Improving a nanobody against a FimD/PapC domain

The target is a FimD/PapC C-terminal domain-containing protein from Enterobacteriaceae.

Target sequence: MKFNTNKGTPVLIATSFGGENLPFGAEVLDENNTSIGVVNQTGAIYARVKEDKGTLLVKWGNSTDASCKVNYMLAPTKSDAQTSHIQQFTSPCLPVQGPITKGPNTELASAQ

Starting nanobody, numbered sequentially rather than by an antibody scheme: EVQLVESGGGLVQAGGSLRLSCVASGIDVGDDDFAWYRQPPGNERDWVATIFLGVLLYADSVKGRFTVSRDNAKNTLYLQMNSLEPEDTATYYCWDYQDKIWGQGTLVTVSS

Co-folded model of the target and the binder:
Amino acid sequence: MKFNTNKGTPVLIATSFGGENLPFGAEVLDENNTSIGVVNQTGAIYARVKEDKGTLLVKWGNSTDASCKVNYMLAPTKSDAQTSHIQQFTSPCLPVQGPITKGPNTELASAQ
Amino acid sequence: EVQLVESGGGLVQAGGSLRLSCVASGIDVGDDDFAWYRQPPGNERDWVATIFLGVLLYADSVKGRFTVSRDNAKNTLYLQMNSLEPEDTATYYCWDYQDKIWGQGTLVTVSS
Repeated sequence: MKFNTNKGTPVLIATSFGGENLPFGAEVLDENNTSIGVVNQTGAIYARVKEDKGTLLVKWGNSTDASCKVNYMLAPTKSDAQTSHIQQFTSPCLPVQGPITKGPNTELASAQ
Repeated sequence: EVQLVESGGGLVQAGGSLRLSCVASGIDVGDDDFAWYRQPPGNERDWVATIFLGVLLYADSVKGRFTVSRDNAKNTLYLQMNSLEPEDTATYYCWDYQDKIWGQGTLVTVSS
């Protein structure tokens, strides 16, 4: 096998928290609390993800109201040529509630 | 084994300059995305700068004073720090976004 290690898919996620831009330089964490990206000057998330769906934690302070969660789902890959560049999409950043468990906020608030 | 080793920290007077180095091994510095972070004494780490897919981003507090560069022949990432202020006092870390590895850190102390 002569693969390079999968370095993940770069994403640029347009987002907001309560209608406001995320702070520039806010840290983007994966589900293991590992830094995988940063919020750019326009408030968008710049990150590299290794799964085709998941949840990102955006953090700019120590309190739960200085963080929010973004769910993502990458477009299905029909051919690698179509996904050779950064994927861009919109997903809202939602309030964090309680411990890291699935709560009411993770019940797809947009669905109900 | 991937390793990052920071160096170049020290004591400097306000208004002075330092250049930090982050020497990588086990990877090519030109292939991965990196950040500089700093942790002031008794505080959480702060984002300083990122190089991600060739795009350079700087925290507002350091923009115009700090510059990130790479030397692929020496496999080294640099942080040139000019016009240093006492609030720049911190332990500086480099971070590899893909391999999820911190360096050990280098202490910068800026005296007034």

All structures and all effects of sequence changes described here come from computer predictions, not from measurements.

What happens with asparagine in place of Tyr58 and arginine in place of Lys100 in the binder? Tyr58, in the CDR2 loop, only grazes target Phe24. Lys100, in CDR3, forms a salt bridge with target Asp30 and rests against Thr34.

Result: The pair is predicted to be helpful, and this mutant becomes the running best. Arg100 keeps lysine's contacts, hydrogen-bonds to the backbone of target Arg48 and lies against target Lys50 despite their like charges. Binder Asp99 gains a salt bridge with target Lys7. Asn58 remains marginal, so arginine's broader hydrogen-bonding group is the likelier cause, though neither swap is tested alone.

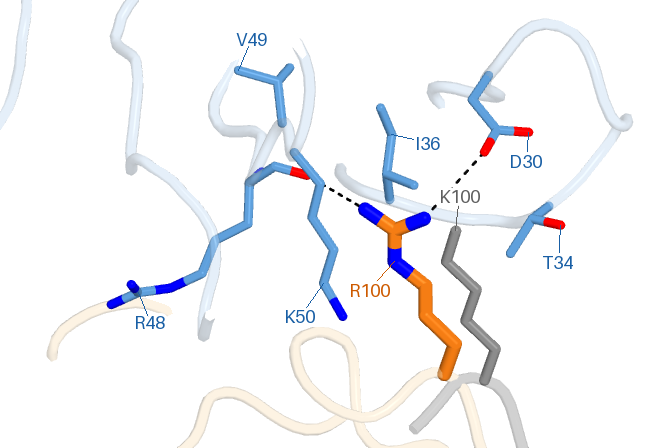
Arginine (orange) in place of Lys100 (gray), with target residues including Asp30, Thr34, Arg48 and Lys50 (blue). Only one of the repeated predictions is pictured each time, with dashes for its possible hydrogen bonds; some don't hold up in repeat predictions, and the text doesn't count them.

How does the binder fare with methionine in place of Phe52 and isoleucine in place of Leu53? In CDR2, Phe52 lies on the target strand carrying Tyr46, Ala47 and Arg48, while Leu53 meets target Ile86.

Result: These swaps are predicted to be very harmful. Met52 loses target Arg48, which Ile53 merely brushes, and the binder's Asp99 salt bridge and Arg100 hydrogen bond to the target backbone disappear. Hydrophobicity alone seems insufficient here, and shape probably matters too.

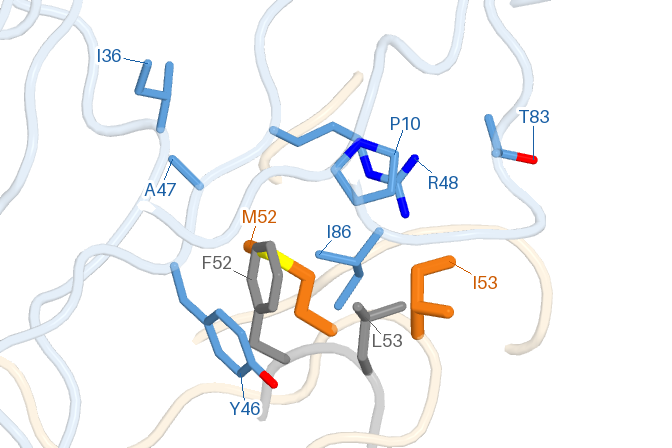
Methionine and isoleucine in place of Phe52 and Leu53, near target Tyr46, Ala47, Arg48 and Ile86.

What about alanine in place of Tyr97 and tyrosine in place of Asp99? In CDR3, Tyr97 covers target Ser35, Ile36 and Gly37, and Asp99 pairs with target Lys7.

Result: The mutant is predicted to be very harmful, with no reliable placement on the target. Glycine leaves room for a ring to lie close to a strand, and alanine probably cannot fill that space, though the lost charge may also contribute.

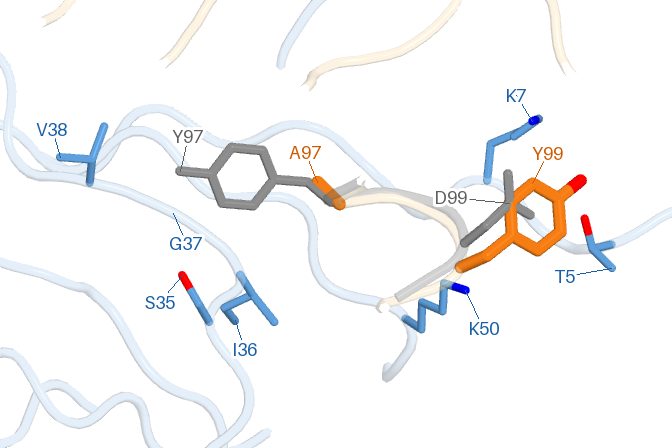
Alanine and tyrosine in place of Tyr97 and Asp99, overlaid on the earlier pose by target Lys7 and Ser35 to Gly37.

What does threonine in place of Phe52 do by itself? The binder's ring spans target Tyr46 to Arg48.

Result: This single swap is predicted to be strongly harmful and leaves the binding arrangement uncertain. A short, branched side chain probably covers too little of the strand.

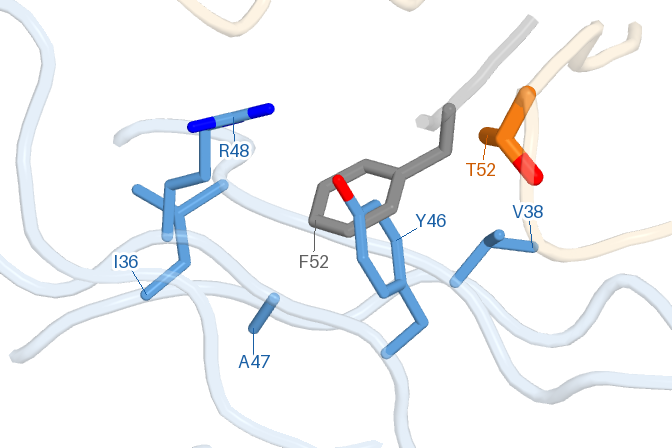
Threonine in place of Phe52, near target Tyr46, Ala47 and Arg48.

What follows from tyrosine in place of Thr50 with glutamine in place of Phe52? Binder Thr50 sits against target Val38, beside the patch that Phe52 covers.

Result: Together they are predicted to be very harmful, and no convincing complex emerges. Tyrosine may crowd the site, but its effect cannot be separated from the loss of phenylalanine.

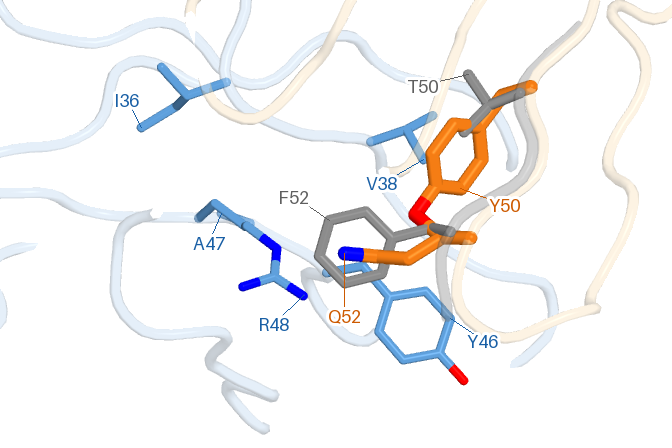
Tyrosine and glutamine in place of Thr50 and Phe52, overlaid on the earlier pose by target Val38 and Tyr46 to Arg48.

And glutamine in place of Phe52 alone, again replacing the ring over target Tyr46 to Arg48?

Result: It too is predicted to be very harmful, with no dependable pose. Glutamine is enough to do the damage, probably because a flexible polar chain cannot stand in for a flat nonpolar face. Tyrosine at binder position 50 therefore remains unjudged.

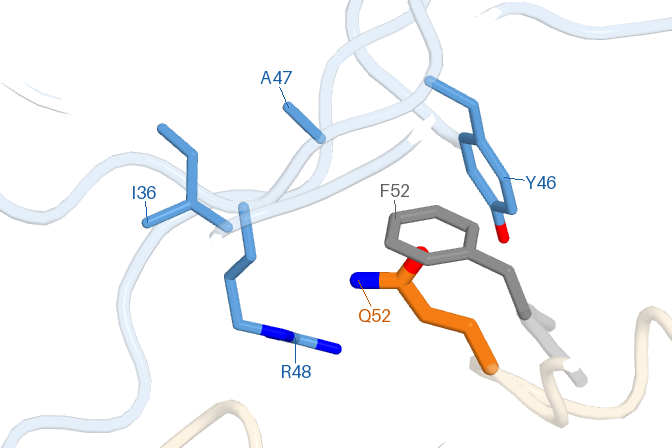
Glutamine in place of Phe52, near target Ile36, Tyr46, Ala47 and Arg48.

What is the effect of serine in place of Asp32? This CDR1 aspartate forms a salt bridge with Lys7 in a target loop.

Result: The swap is predicted to be harmless but brings no gain, so it is not kept. Ser32 makes no lasting contact, and the salt bridges from binder Arg45 to target Glu27 and binder Asp99 to target Lys7 also go, while binder Leu53 picks up target Pro10. The charge pairs at Lys7 appear dispensable, perhaps because water competes for them.

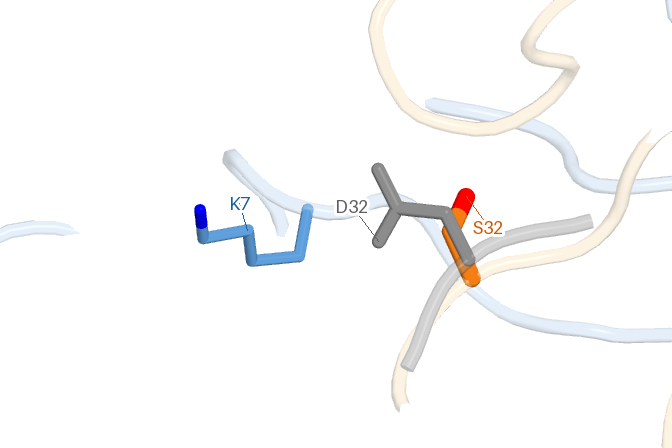
Serine in place of Asp32, beside target Lys7.

How about tyrosine in place of Asp33, alanine in place of Leu53 and lysine in place of Arg100? Asp33 pairs with target Arg48, Leu53 touches target Ile86, and Arg100 links target Asp30 to the Arg48 backbone.

Result: The combination is predicted to be severely harmful, and the binder cannot be placed with confidence. Weakening the hold on both the side chain and backbone of target Arg48 is a plausible cause, but no swap is isolated.

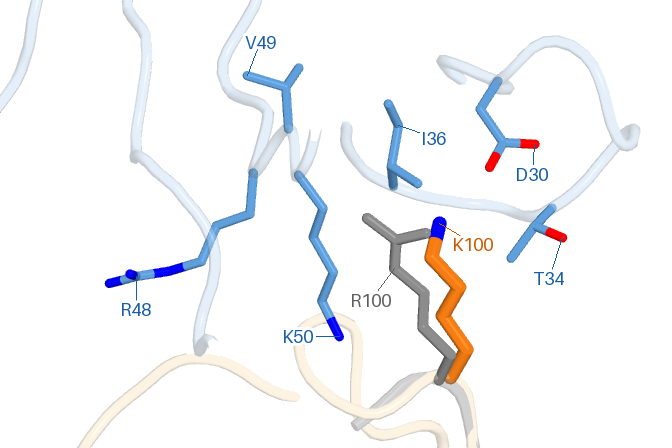
Lysine in place of Arg100, overlaid on the earlier pose by target Asp30, Thr34, Arg48 and Lys50.

What comes of aspartate in place of Gly54, tyrosine in place of Asn58 and lysine in place of Arg100? Gly54 has no stable contact, Asn58 skims target Phe24, and Arg100 reaches target Asp30, Thr34, Arg48 and Lys50.

Result: This mutant is predicted to be harmful. Lys100 retains target Asp30 and Thr34 but gives up Lys50 and the Arg48 backbone. Elsewhere, binder Glu44 gains a hydrogen bond to target Asn62, and binder Tyr37 leaves target Glu27. Asp54 and Tyr58 hardly engage the target, which points tentatively to the missing arginine.

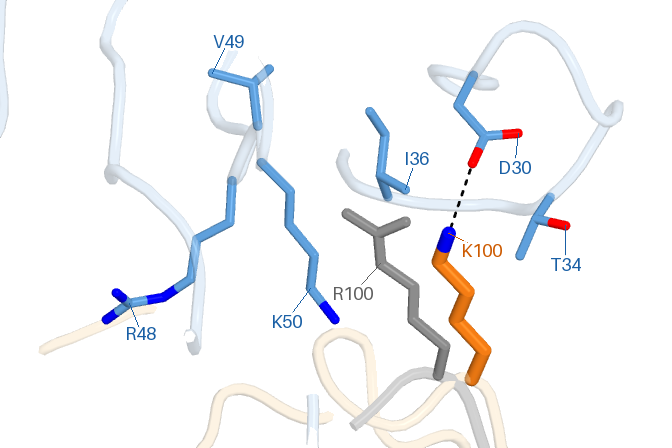
Lysine in place of Arg100, near target Asp30, Thr34, Arg48 and Lys50.

What if the binder has phenylalanine in place of Leu57 and aspartate in place of both Asn58 and Gln98? Leu57 rests on target Phe24, which Asn58 brushes. Gln98 lies against target Lys7 and Arg48, its backbone hydrogen-bonded to target Lys50.

Result: The swaps are predicted to be very harmful. Without a trustworthy pose, contacts cannot tell us whether the rigid ring or the added negative charge is responsible.

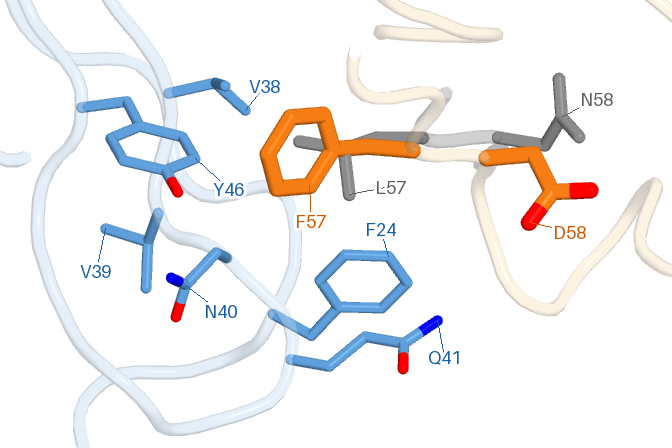
Phenylalanine and aspartate in place of Leu57 and Asn58, near target Phe24, Val38, Asn40 and Tyr46.

How does CDR3 respond to histidine in place of Tyr97, asparagine in place of Gln98 and lysine in place of Arg100? Between them, the old residues cover target Thr34 to Gly37, Lys7, Asp30, Arg48 and Lys50.

Result: Although each swap keeps related chemistry, the set is predicted to be highly harmful and yields no settled complex. All three side chains shrink, which may loosen the loop's fit, but the blame cannot be divided.

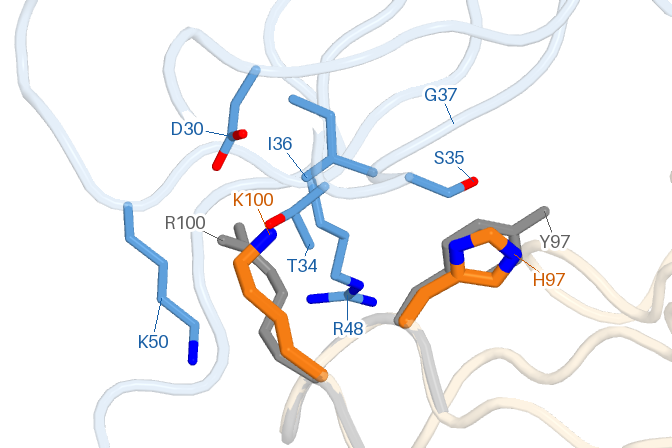
Histidine and lysine in place of Tyr97 and Arg100, overlaid on the earlier pose by target Asp30 and Thr34 to Gly37.

What does methionine in place of Leu57 change? The binder's leucine leans on Phe24 in a target loop.

Result: Methionine is predicted to be helpful and joins the running best. It keeps target Phe24 and extends to Val38, Asn40 and Tyr46. Binder Leu53 also gains target Pro10, while binder Tyr37 loses target Glu27. A longer, unbranched chain can probably bend into space that leucine cannot reach.

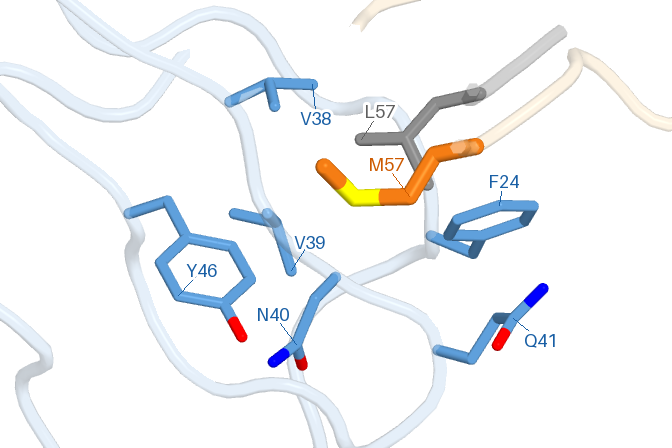
Methionine in place of Leu57, among target Phe24, Val38, Asn40 and Tyr46.

What happens with tryptophan in place of Tyr97 and phenylalanine in place of Arg100? Tyr97 lies along target Ser35 to Gly37. Arg100 bonds to target Asp30 and the Arg48 backbone, and now touches Ile36 as well as Thr34 and Lys50.

Result: The pair is predicted to be very harmful, leaving the pose unresolved. Phenylalanine can make none of arginine's polar bonds, and tryptophan may be too bulky. Either could explain the loss.

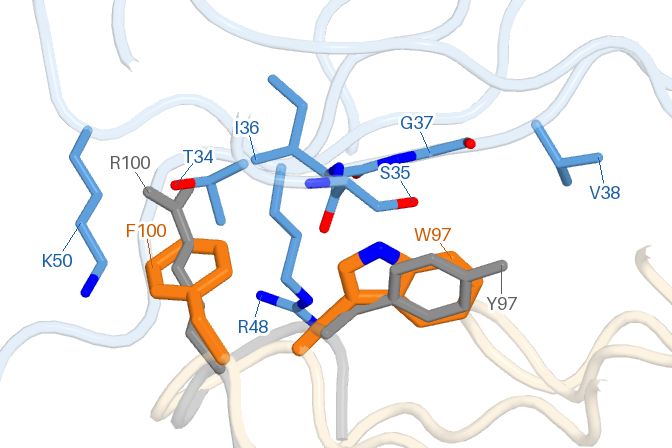
Tryptophan and phenylalanine in place of Tyr97 and Arg100, near target Thr34 to Gly37, Arg48 and Lys50.

What about tyrosine in place of Ile27, tryptophan in place of Asp33 and tyrosine in place of Phe52? Binder Ile27 grazes target Lys7, Asp33 pairs with target Arg48, and Phe52 now meets target Pro10 along with Tyr46 to Arg48.

Result: This trio is predicted to be strongly harmful, with no credible placement. Trading a salt bridge for a large ring may disrupt the fit around target Arg48, so the mutant does not show whether Tyr52 alone would be tolerated.

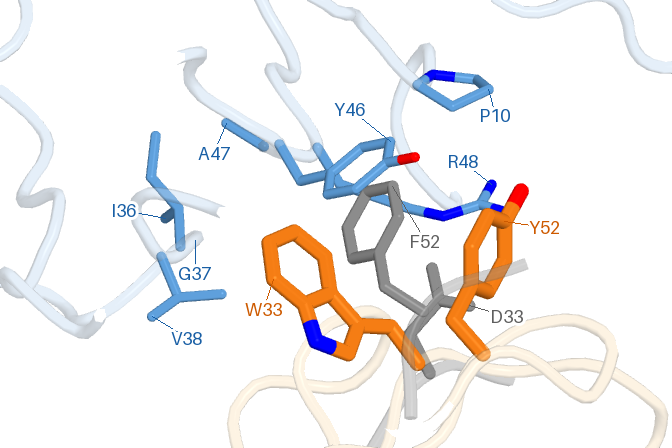
Tryptophan and tyrosine in place of Asp33 and Phe52, overlaid on the earlier pose by target Pro10 and Tyr46 to Arg48.

How does arginine in place of Leu53 fare? The leucine sits against target Pro10 and Ile86.

Result: Arginine here is predicted to be very harmful. The binder adopts a different pose, in which Arg53 only just reaches target Asp65. A long, charged side chain probably does not suit the original nonpolar patch.

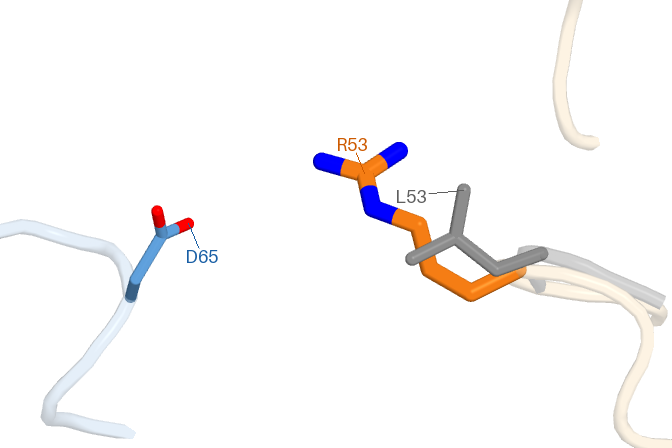
Arginine in place of Leu53, with the two binders overlaid beside target Asp65.

What follows from tyrosine in place of Asn58, glycine in place of Tyr97 and asparagine in place of Asp99? The old residues respectively skim target Phe24, cover target Ser35 to Gly37 and pair with target Lys7.

Result: The mutant is predicted to be severely harmful, and its position on the target is uncertain. Every mutant lacking Tyr97 has fared badly, which suggests the ring matters, although each carries other swaps.

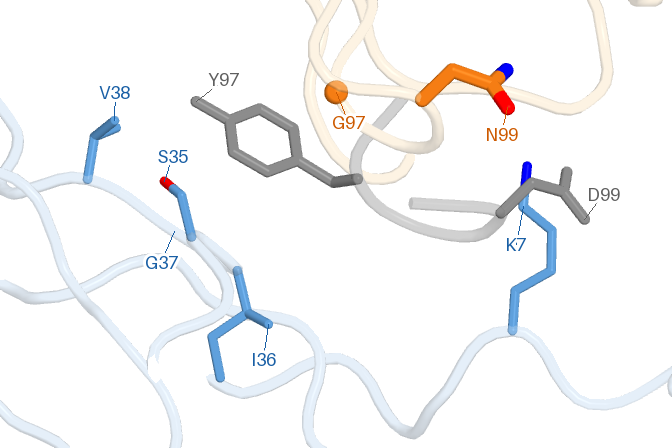
Glycine and asparagine in place of Tyr97 and Asp99, near target Lys7 and Ser35 to Gly37.

What comes of glutamate in place of Asp32, tyrosine in place of Asn58 and asparagine in place of Gln98? Asp32 pairs with target Lys7, Asn58 brushes target Phe24, and Gln98 meets target Lys7, Arg48 and Lys50.

Result: Together these are predicted to be helpful, and all three enter the running best. Glu32 preserves the salt bridge, Tyr58 stays peripheral, and Asn98 keeps glutamine's contacts while adding a hydrogen bond to the backbone of target Lys7. The shorter amide may be better positioned, though it is not tested alone. Its earlier appearance in a harmful mutant shows how companions can obscure a swap's effect.

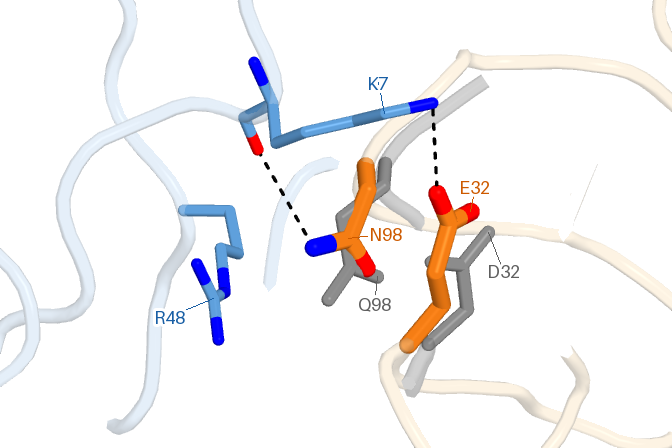
Glutamate and asparagine in place of Asp32 and Gln98, beside target Lys7 and Arg48.

What is the effect of leucine in place of Gly26, glutamine in place of Trp95 and glutamate in place of Asp99? Gly26 shares a backbone hydrogen bond with target Met1. Trp95 rests on target Thr34 and Ser35 and bonds to the Ser35 backbone, while Asp99 now hydrogen-bonds to target Thr5.

Result: The set is predicted to be helpful and is carried forward. Gln95 keeps the backbone bond without the ring's packing, Leu26 has no persistent contact, and Glu99 only grazes target Thr5 and Lys50. The contacts do not explain this gain.

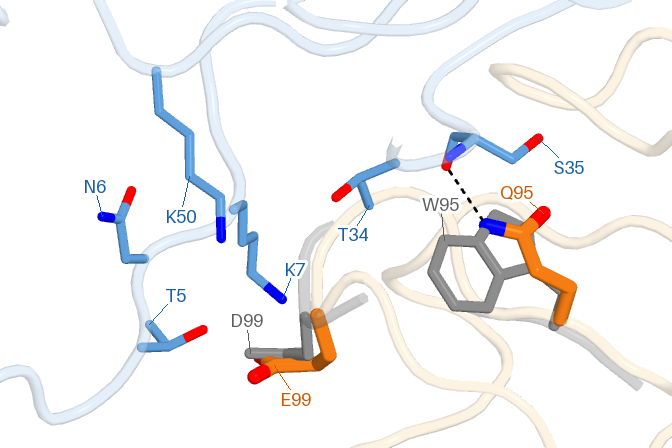
Glutamine and glutamate in place of Trp95 and Asp99, near target Thr5, Thr34, Ser35 and Lys50.

This mutant is the overall best, predicted to be far better than the start: EVQLVESGGGLVQAGGSLRLSCVASLIDVGDEDFAWYRQPPGNERDWVATIFLGVLMYADSVKGRFTVSRDNAKNTLYLQMNSLEPEDTATYYCQDYNERIWGQGTLVTVSS

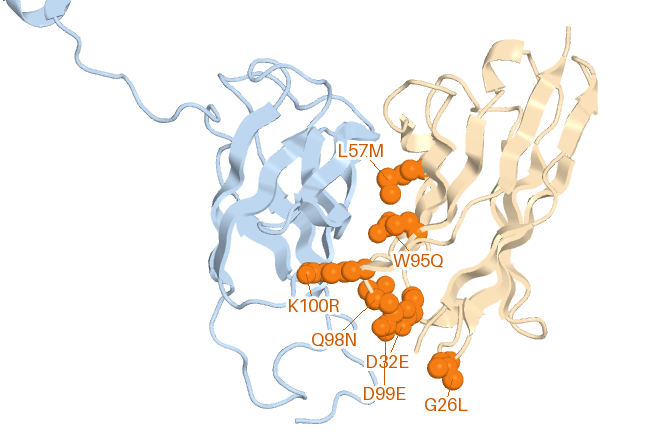
The whole final complex, with the target pale blue, the binder pale orange and side chains that differ from the start as orange spheres.

The predictions favor a binder that covers the target's strands with well-fitted nonpolar side chains. Single swaps give the clearest evidence, all in CDR2: a flat ring at Phe52 over target Tyr46 to Arg48, nonpolar Leu53 against target Pro10 and Ile86, and flexible Met57 among target Phe24, Val38, Asn40 and Tyr46. Combined swaps suggest keeping Tyr97 over target Ile36 and Gly37. Binder Trp47 and Thr50 complete the packing around target Val38, though neither is tested alone.

Around this core, the favored designs match charges and bond to the target's backbone. Binder Asp33 pairs with target Arg48, binder Arg45 with target Glu27, and binder Arg100 with target Asp30. Binder Gln95, Asn98 and Arg100 reach the backbones of target Ser35, Lys7 and Arg48, respectively. Binder positions 32 and 58 look more forgiving, and position 95 need not be aromatic. The predictions argue against small or polar replacements for Phe52 and arginine at position 53, and, less certainly, against giving up Asp33, Tyr97 or Arg100.